Client: Which surface of the target does the binder cover? The target is a STAS domain-containing protein from Rhodospirillales, and the binder is a nanobody.

Target sequence: MKYQVSEKGNTATARISGQMTFSDRGEVSGLALALTRGNLPEIVVDLSAVEYIDSAGLGVLLILREAAQEKGRTITLTGMTGSVKEVLDLACFDTLFTFKS

Starting nanobody: QVQLQESGGGLVQAGGSLRLSCAASGTIDNIIAEGWYRQAPGKEREFVATISIFGLPHYADSVKGRFTISRDNAKNTVYLQMNSLKPEDTAVYYCAVIIFRPGRRGRPKRYWGQGTQVTVSS

Predicted complex (target, then binder):
Amino acid sequence: MKYQVSEKGNTATARISGQMTFSDRGEVSGLALALTRGNLPEIVVDLSAVEYIDSAGLGVLLILREAAQEKGRTITLTGMTGSVKEVLDLACFDTLFTFKS
Amino acid sequence: QVQLQESGGGLVQAGGSLRLSCAASGTIDNIIAEGWYRQAPGKEREFVATISIFGLPHYADSVKGRFTISRDNAKNTVYLQMNSLKPEDTAVYYCAVIIFRPGRRGRPKRYWGQGTQVTVSS
């Protein structure tokens, strides 16, 4: 997977692209650090450019959620459509994350 | 290849209880969720309950508070505890396993069991 992190106002946003199917532990730790480094209260993960997600990709989102919780930050998933949305719904991730359209 | 076998169906009076079991055999990779759907005569198959790979349940509004889904990992078996049964719950109940499609941009795939009849008399 590829990602870009940006900060605007009170929000750190990670835009993830490609396939969320396999990730290096160091890559995921780097993303978590990039999202939390700026001490912003809101974290958004934009999934609009994600083509496919599997159990490893769901694990990445859980790691990001844990990192946000350790710092007392809110975490929101946005932009999911098609198969990505269906997978997240089946995994019951709406009980773990805030979803925004 | 996976095979799903439902059991525990039967005839029960309104207000009664039943517990359905779904035993899975064979090899299946990339599970998202396991669950139960039902189909009454002349109607389309409808969602009842699922439990995700993370142990999180989801229920149709019509069964919330009355039905409970659970999983026994050691037995590779999913259960549906059905309490306070109503005649409207009469249907064939199907076990489902829902998987990711590896390397595909398509929707998740569902595997179905053969079904077990639940009949609730008034």

Consultant: It covers a largely helical, hydrophobic patch including target Leu58, Leu62, Val87, Leu90 and Phe93, bordered by a loop around Tyr52 and several acidic residues. Numbering is sequential along each chain and follows no antibody scheme. All structures and outcomes here are computed predictions, so real binding may differ.

Client: The first trial is p.His58Met. What happens?

Consultant: Binder His58, in CDR2, only grazes target Cys92. With methionine, predicted binding is much weaker than for the parent sequence, meaning the best design so far. The variant cannot be placed reliably on the target, so contacts offer no explanation.

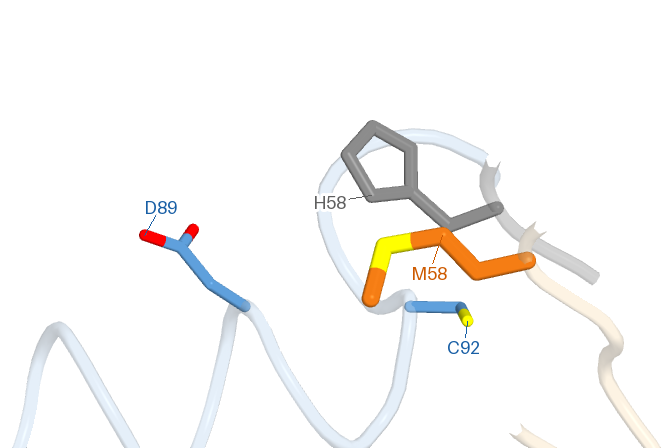
The p.His58Met site, with the old side chain gray, the new one orange, and target Asp89 and Cys92 blue. These views use one predicted model apiece and draw its polar contacts as dashes; the description keeps to bonds found in a majority of the models.

Client: What about p.Ser52Arg + p.Pro102Glu?

Consultant: Ser52 in CDR2 rests against target Ala91 and hydrogen-bonds to its backbone, while Pro102 in CDR3 brushes target Tyr52. The pair comes out far behind in the prediction, with no dependable pose. Arginine may be too bulky for serine's place, but either mutation could be responsible.

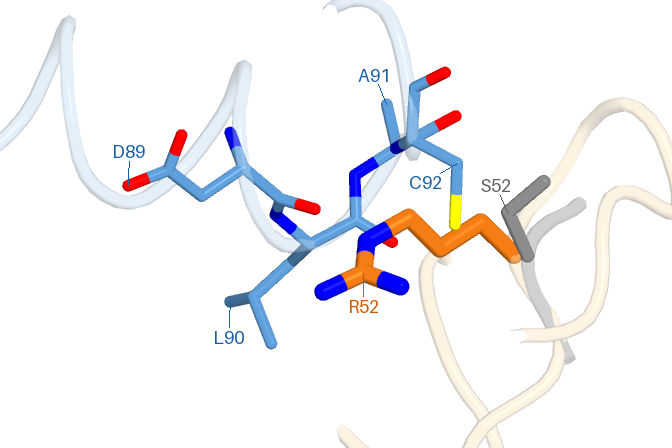
The p.Ser52Arg site, with the variant overlaid on the earlier pose, beside target Asp89, Leu90, Ala91 and Cys92.

Client: And p.Arg101Gly?

Consultant: Arg101 in CDR3 hydrogen-bonds to target Tyr52 through its own backbone. Glycine is predicted to improve binding and joins the parent sequence. The bond survives, since it needs no side chain, and binder Arg104 now lies against Tyr52. Glycine's flexibility may help the loop settle.

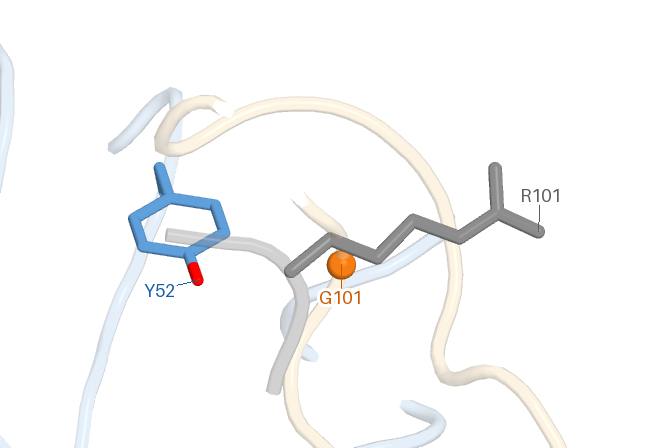
The p.Arg101Gly site beside target Tyr52.

Client: How does p.Phe100Trp fare?

Consultant: Phe100 in CDR3 nestles among target Ile53, Asp54, Ser55, Leu58 and Val87. The predicted effect is strongly negative. No trustworthy pose emerges, perhaps because the larger double ring overfills this pocket.

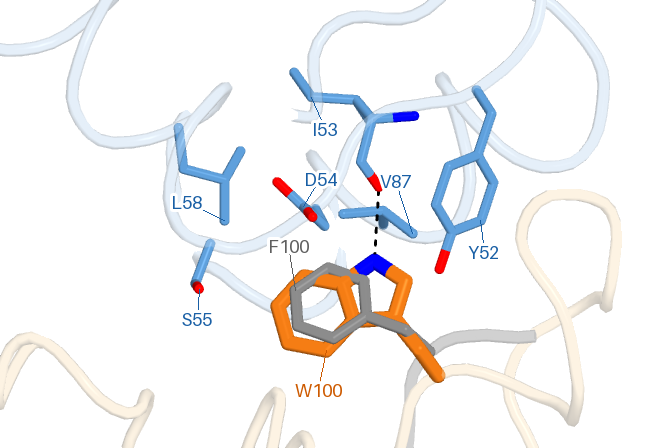
The p.Phe100Trp site among target Tyr52, Ile53, Asp54, Ser55, Leu58 and Val87.

Client: What does p.Gly103Arg do?

Consultant: Gly103 in CDR3 has no lasting target contact. With arginine, predicted binding is about the same, so the parent sequence stays. The new side chain leans on target Tyr52 while binder Arg104 loses that contact, which suggests an even trade.

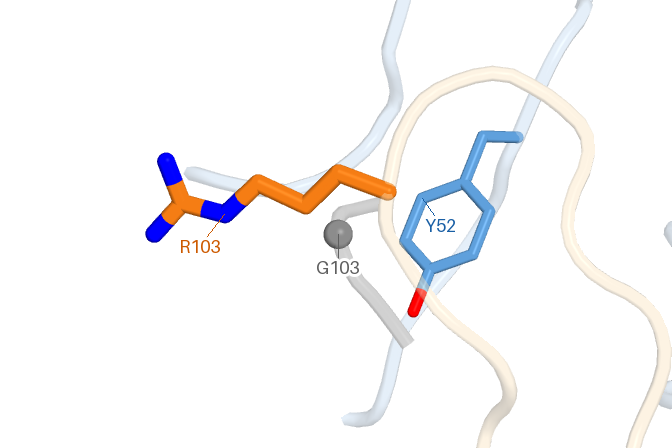
The p.Gly103Arg site with target Tyr52.

Client: What about p.His58Arg?

Consultant: This again replaces the histidine that grazes target Cys92. It is predicted to boost binding and is carried forward. Binder Arg58 sits against Cys92, hydrogen-bonds to the backbone of target Asp89 and forms a salt bridge with target Asp94. Its long reach and charged, hydrogen-donating tip probably suit this acidic edge, whereas methionine offers length without that chemistry.

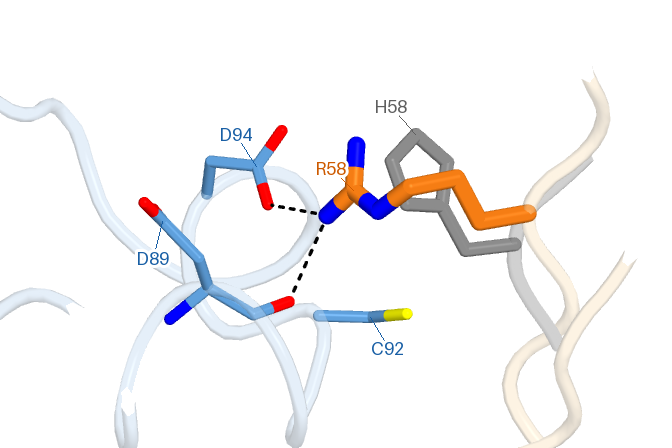
The p.His58Arg site with target Asp89, Cys92 and Asp94.

Client: And p.Pro102Arg?

Consultant: In the current parent sequence, Pro102 makes no consistent contact. The prediction hardly moves, and proline stays. Arg102 finds no steady partner either, and a new salt bridge from binder Arg104 to target Glu51 brings no evident benefit.

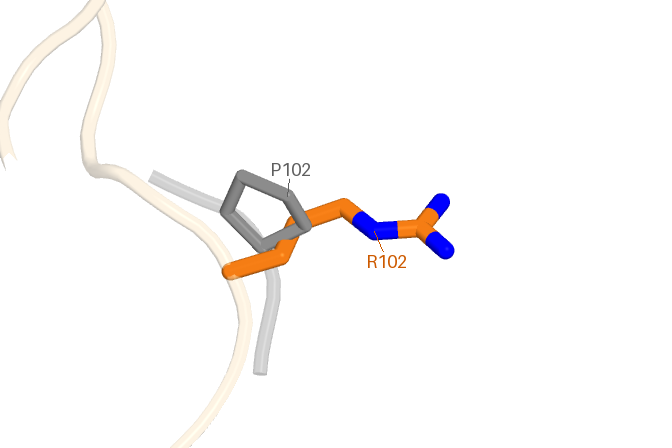
The p.Pro102Arg site, with no target residue near enough to draw.

Client: What happens with p.Gly103Trp?

Consultant: Binder Gly103 now skims target Tyr52. The predicted effect is neutral, so the mutation is dropped. Tryptophan makes no stable contact, and its ring presumably adds little without a surface to cover.

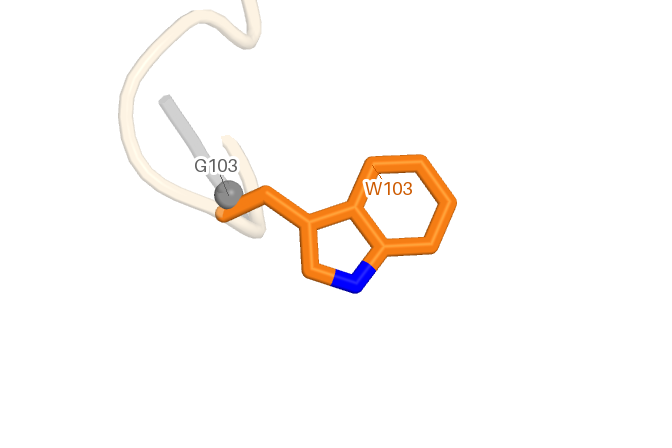
The p.Gly103Trp site, with no target residue in drawing range.

Client: How about p.Leu56Pro + p.Arg110Tyr?

Consultant: Leu56 in CDR2 rests on target Cys92 and Leu96, and Arg110 in CDR3 forms a salt bridge with target Glu86. Together the mutations are predicted to impair binding. Pro56 shifts to target Thr95 and Leu96, and Tyr110 hydrogen-bonds to Glu86. Binder Phe54 trades target Leu62 for Ser55, while binder Gly55 gains a backbone hydrogen bond with target Ala91. The lost charge pair or the altered packing could be the cost; this trial cannot separate them.

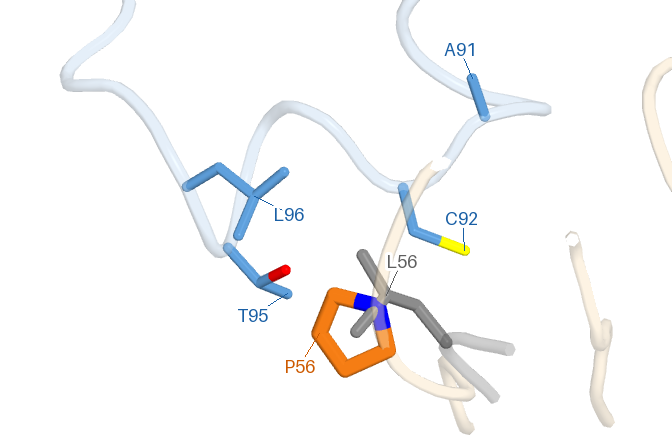
The p.Leu56Pro site with target Ala91, Cys92, Thr95 and Leu96.

Client: And p.Gly101Lys + p.Arg104Thr?

Consultant: Binder Gly101 supplies the backbone bond to target Tyr52, and Arg104, also in CDR3, currently lies against target Gln19. Predicted binding is far weaker. Neither replacement holds a contact, suggesting that this stretch loses its footing. Side-chain size at 101 is an incomplete explanation, because the original arginine also made the bond.

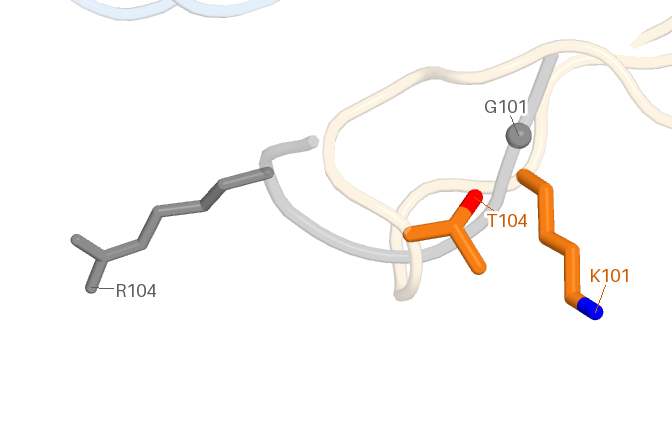
The p.Gly101Lys + p.Arg104Thr sites, with the old binder overlaid on the new pose and no target residue near enough to draw.

Client: What about p.Pro57Ile + p.Arg104Tyr?

Consultant: Pro57 in CDR2 just reaches target Cys92, and binder Arg104 rests on target Gln19. The variant comes out level in the prediction and is set aside. Ile57 remains peripheral, Tyr104 meets target Glu51, and binder Leu56 adds target Phe93. These shifts apparently yield no net gain.

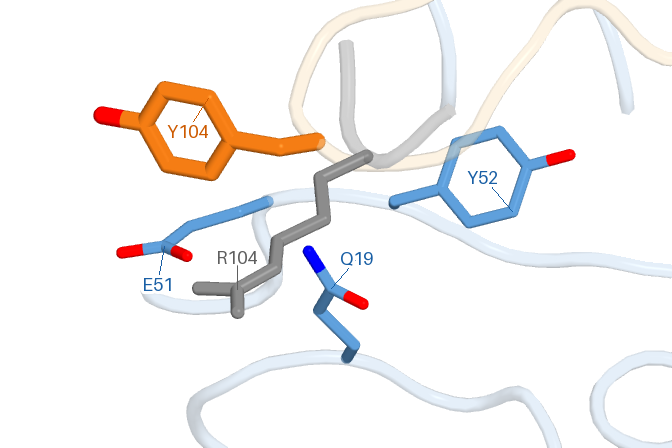
The p.Arg104Tyr site with target Gln19, Glu51 and Tyr52.

Client: What does p.Arg104Pro do alone?

Consultant: It replaces the same arginine beside target Gln19. Predicted binding is essentially unchanged, and arginine stays. Proline keeps the Gln19 contact, so positive charge seems unnecessary here.

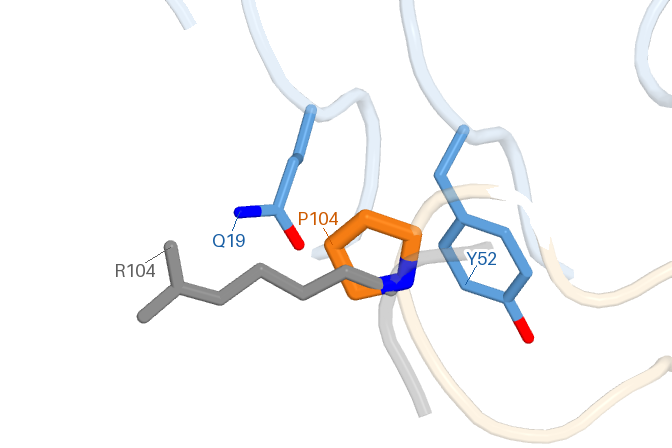
The p.Arg104Pro site with target Gln19 and Tyr52.

Client: How does p.Ile53Leu + p.Arg107Pro fare?

Consultant: Binder Ile53, in CDR2, has no steady contact. Arg107 in CDR3, which began with a salt bridge to target Glu86, now only brushes it and target Ser83. The pair comes out ahead in the prediction and enters the parent sequence. Leu53 lightly touches target Ser55, Leu58 and Ala91, while Pro107 keeps arginine's faint contacts. That explains little. Leucine may fit better or proline may stiffen the loop, but neither can be credited alone.

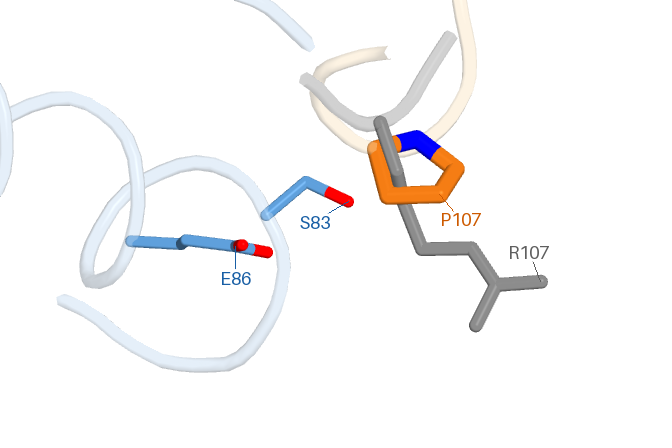
The p.Arg107Pro site with target Ser83 and Glu86.

Client: And p.Phe100Leu?

Consultant: Binder Phe100 still occupies the pocket of target Ile53, Asp54, Ser55, Leu58 and Val87. Leucine is predicted to diminish binding sharply. It reaches only Asp54 and Val87. Binder Gly101 also loses its bond to target Tyr52, and binder Arg104 loses the backbone bond to target Gln19 and the packing against target Thr21 that it has in the parent sequence. An underfilled pocket probably unsettles the adjoining loop.

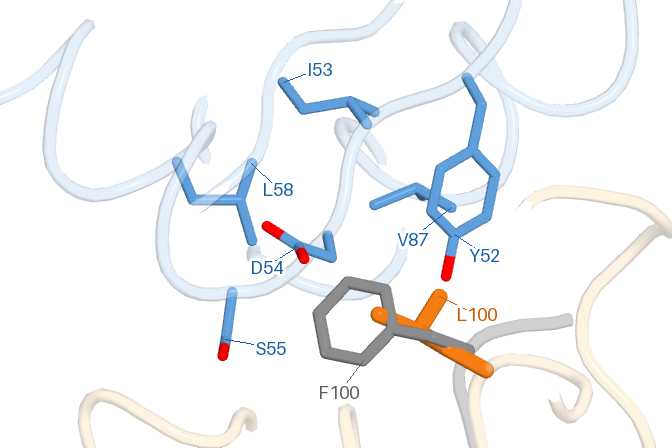
The p.Phe100Leu site among target Tyr52, Ile53, Asp54, Ser55, Leu58 and Val87.

Client: What happens with p.Arg104Pro + p.Gly106Glu?

Consultant: Binder Arg104 hydrogen-bonds to target Gln19 and Thr21 and lies against Thr21 and Tyr52. Gly106 in CDR3 skims target Tyr52 and Ser83. The prediction shows little difference, so neither mutation is kept. Pro104 rests on Gln19 and Tyr52, and Glu106 grazes Ser83. Binder Arg105 gains a backbone bond with target Glu51, while binder Pro108 loses target Val87. Gains and losses may cancel.

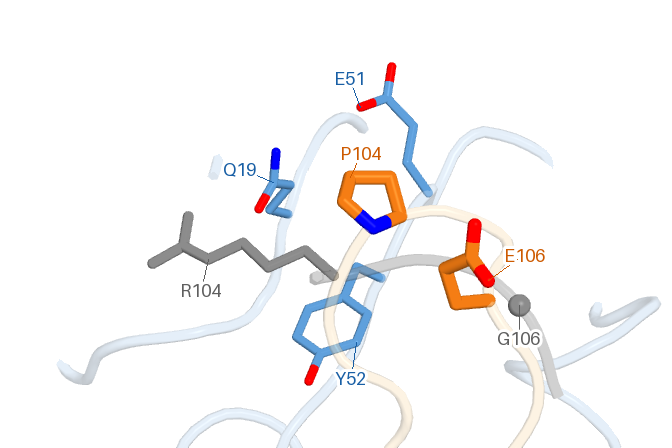
The p.Arg104Pro + p.Gly106Glu sites, with the old binder overlaid on the new pose, near target Gln19, Glu51 and Tyr52.

Client: How about p.Pro57Thr?

Consultant: Binder Pro57 has only glancing contact with target Cys92. The predicted effect is neutral, and proline remains. Threonine touches just as lightly, as does isoleucine, so this side chain probably contributes little.

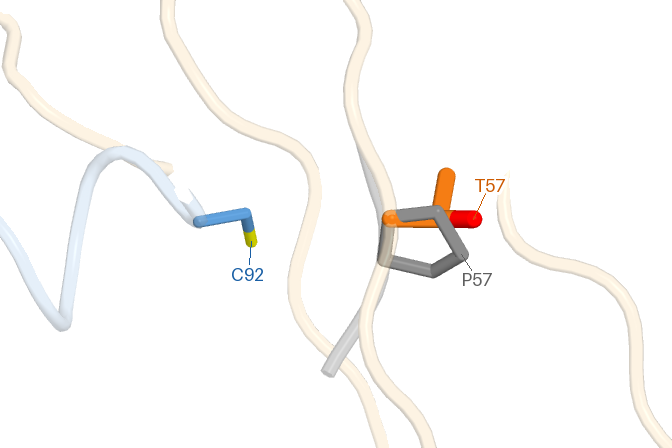
The p.Pro57Thr site beside target Cys92.

Client: And p.Arg105Gly?

Consultant: Arg105 in CDR3, initially paired with target Glu51, now merely brushes target Tyr52. Predicted binding holds about steady, leaving the parent sequence in place. Glycine grazes target Glu51, Tyr52 and Ser83, while binder Arg104 stops packing against target Thr21 and Tyr52. That packing therefore looks dispensable.

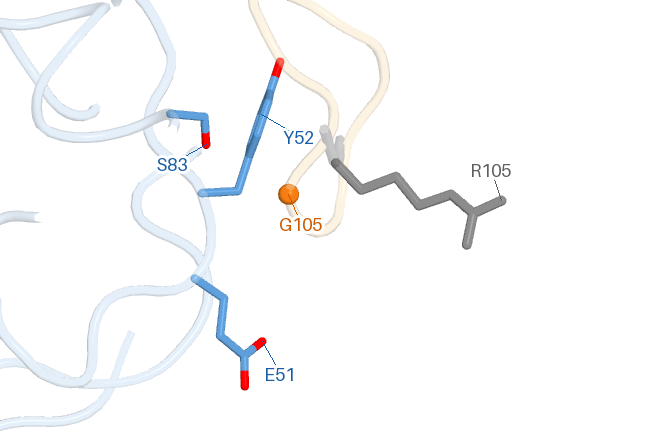
The p.Arg105Gly site with target Glu51, Tyr52 and Ser83.

Client: Which design is best overall?

Consultant: The one carrying p.Ile53Leu + p.His58Arg + p.Arg101Gly + p.Arg107Pro. Its predicted binding is much stronger than the starting nanobody's, and its interface is modelled with confidence.

Final sequence: QVQLQESGGGLVQAGGSLRLSCAASGTIDNIIAEGWYRQAPGKEREFVATISLFGLPRYADSVKGRFTISRDNAKNTVYLQMNSLKPEDTAVYYCAVIIFGPGRRGPPKRYWGQGTQVTVSS

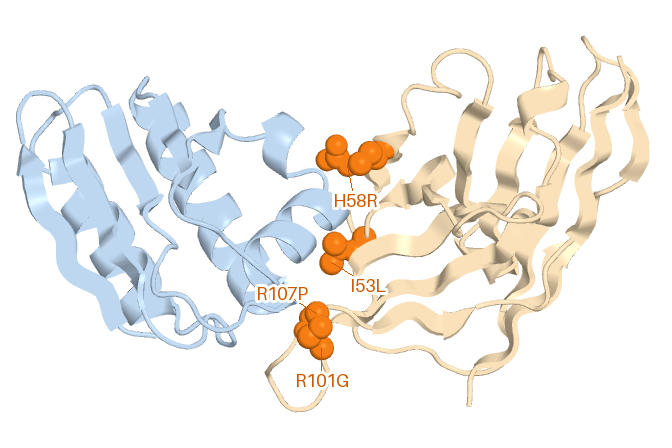
The whole final complex, with the target pale blue, the binder pale orange and side chains that differ from the start as orange spheres.

Client: So what does this target want from a binder?

Consultant: The predictions favor a closely fitted hydrophobic center with polar anchors around it. At binder position 100 they favor phenylalanine, with both tryptophan and leucine far behind. Binder Phe54 covers target Leu58, Leu62 and Phe93, and binder Leu56 covers target Cys92 and Leu96. Binder Ile32, Ala33, Ile98 and Pro108 surround target Leu90. Apart from Phe100, none of these is mutated alone, so their importance is inferred mainly from contacts.

At the edges, the predictions favor arginine at binder position 58, reaching target Asp89 and Asp94, and glycine at binder position 101, whose backbone bonds to target Tyr52. Binder Leu53 and Pro107 are favored as a pair. A small binder Ser52 against target Ala91 and a positive binder Arg110 against target Glu86 also look worth keeping, though that evidence comes from paired mutations.

The predictions argue against resizing binder Phe100, placing methionine at 58, or combining Arg52 with Glu102, Pro56 with Tyr110, or Lys101 with Thr104. Binder positions 57 and 102 to 106 tolerate several other substitutions without predicted gain, so an extra contact there is not in itself a reason to keep a mutation.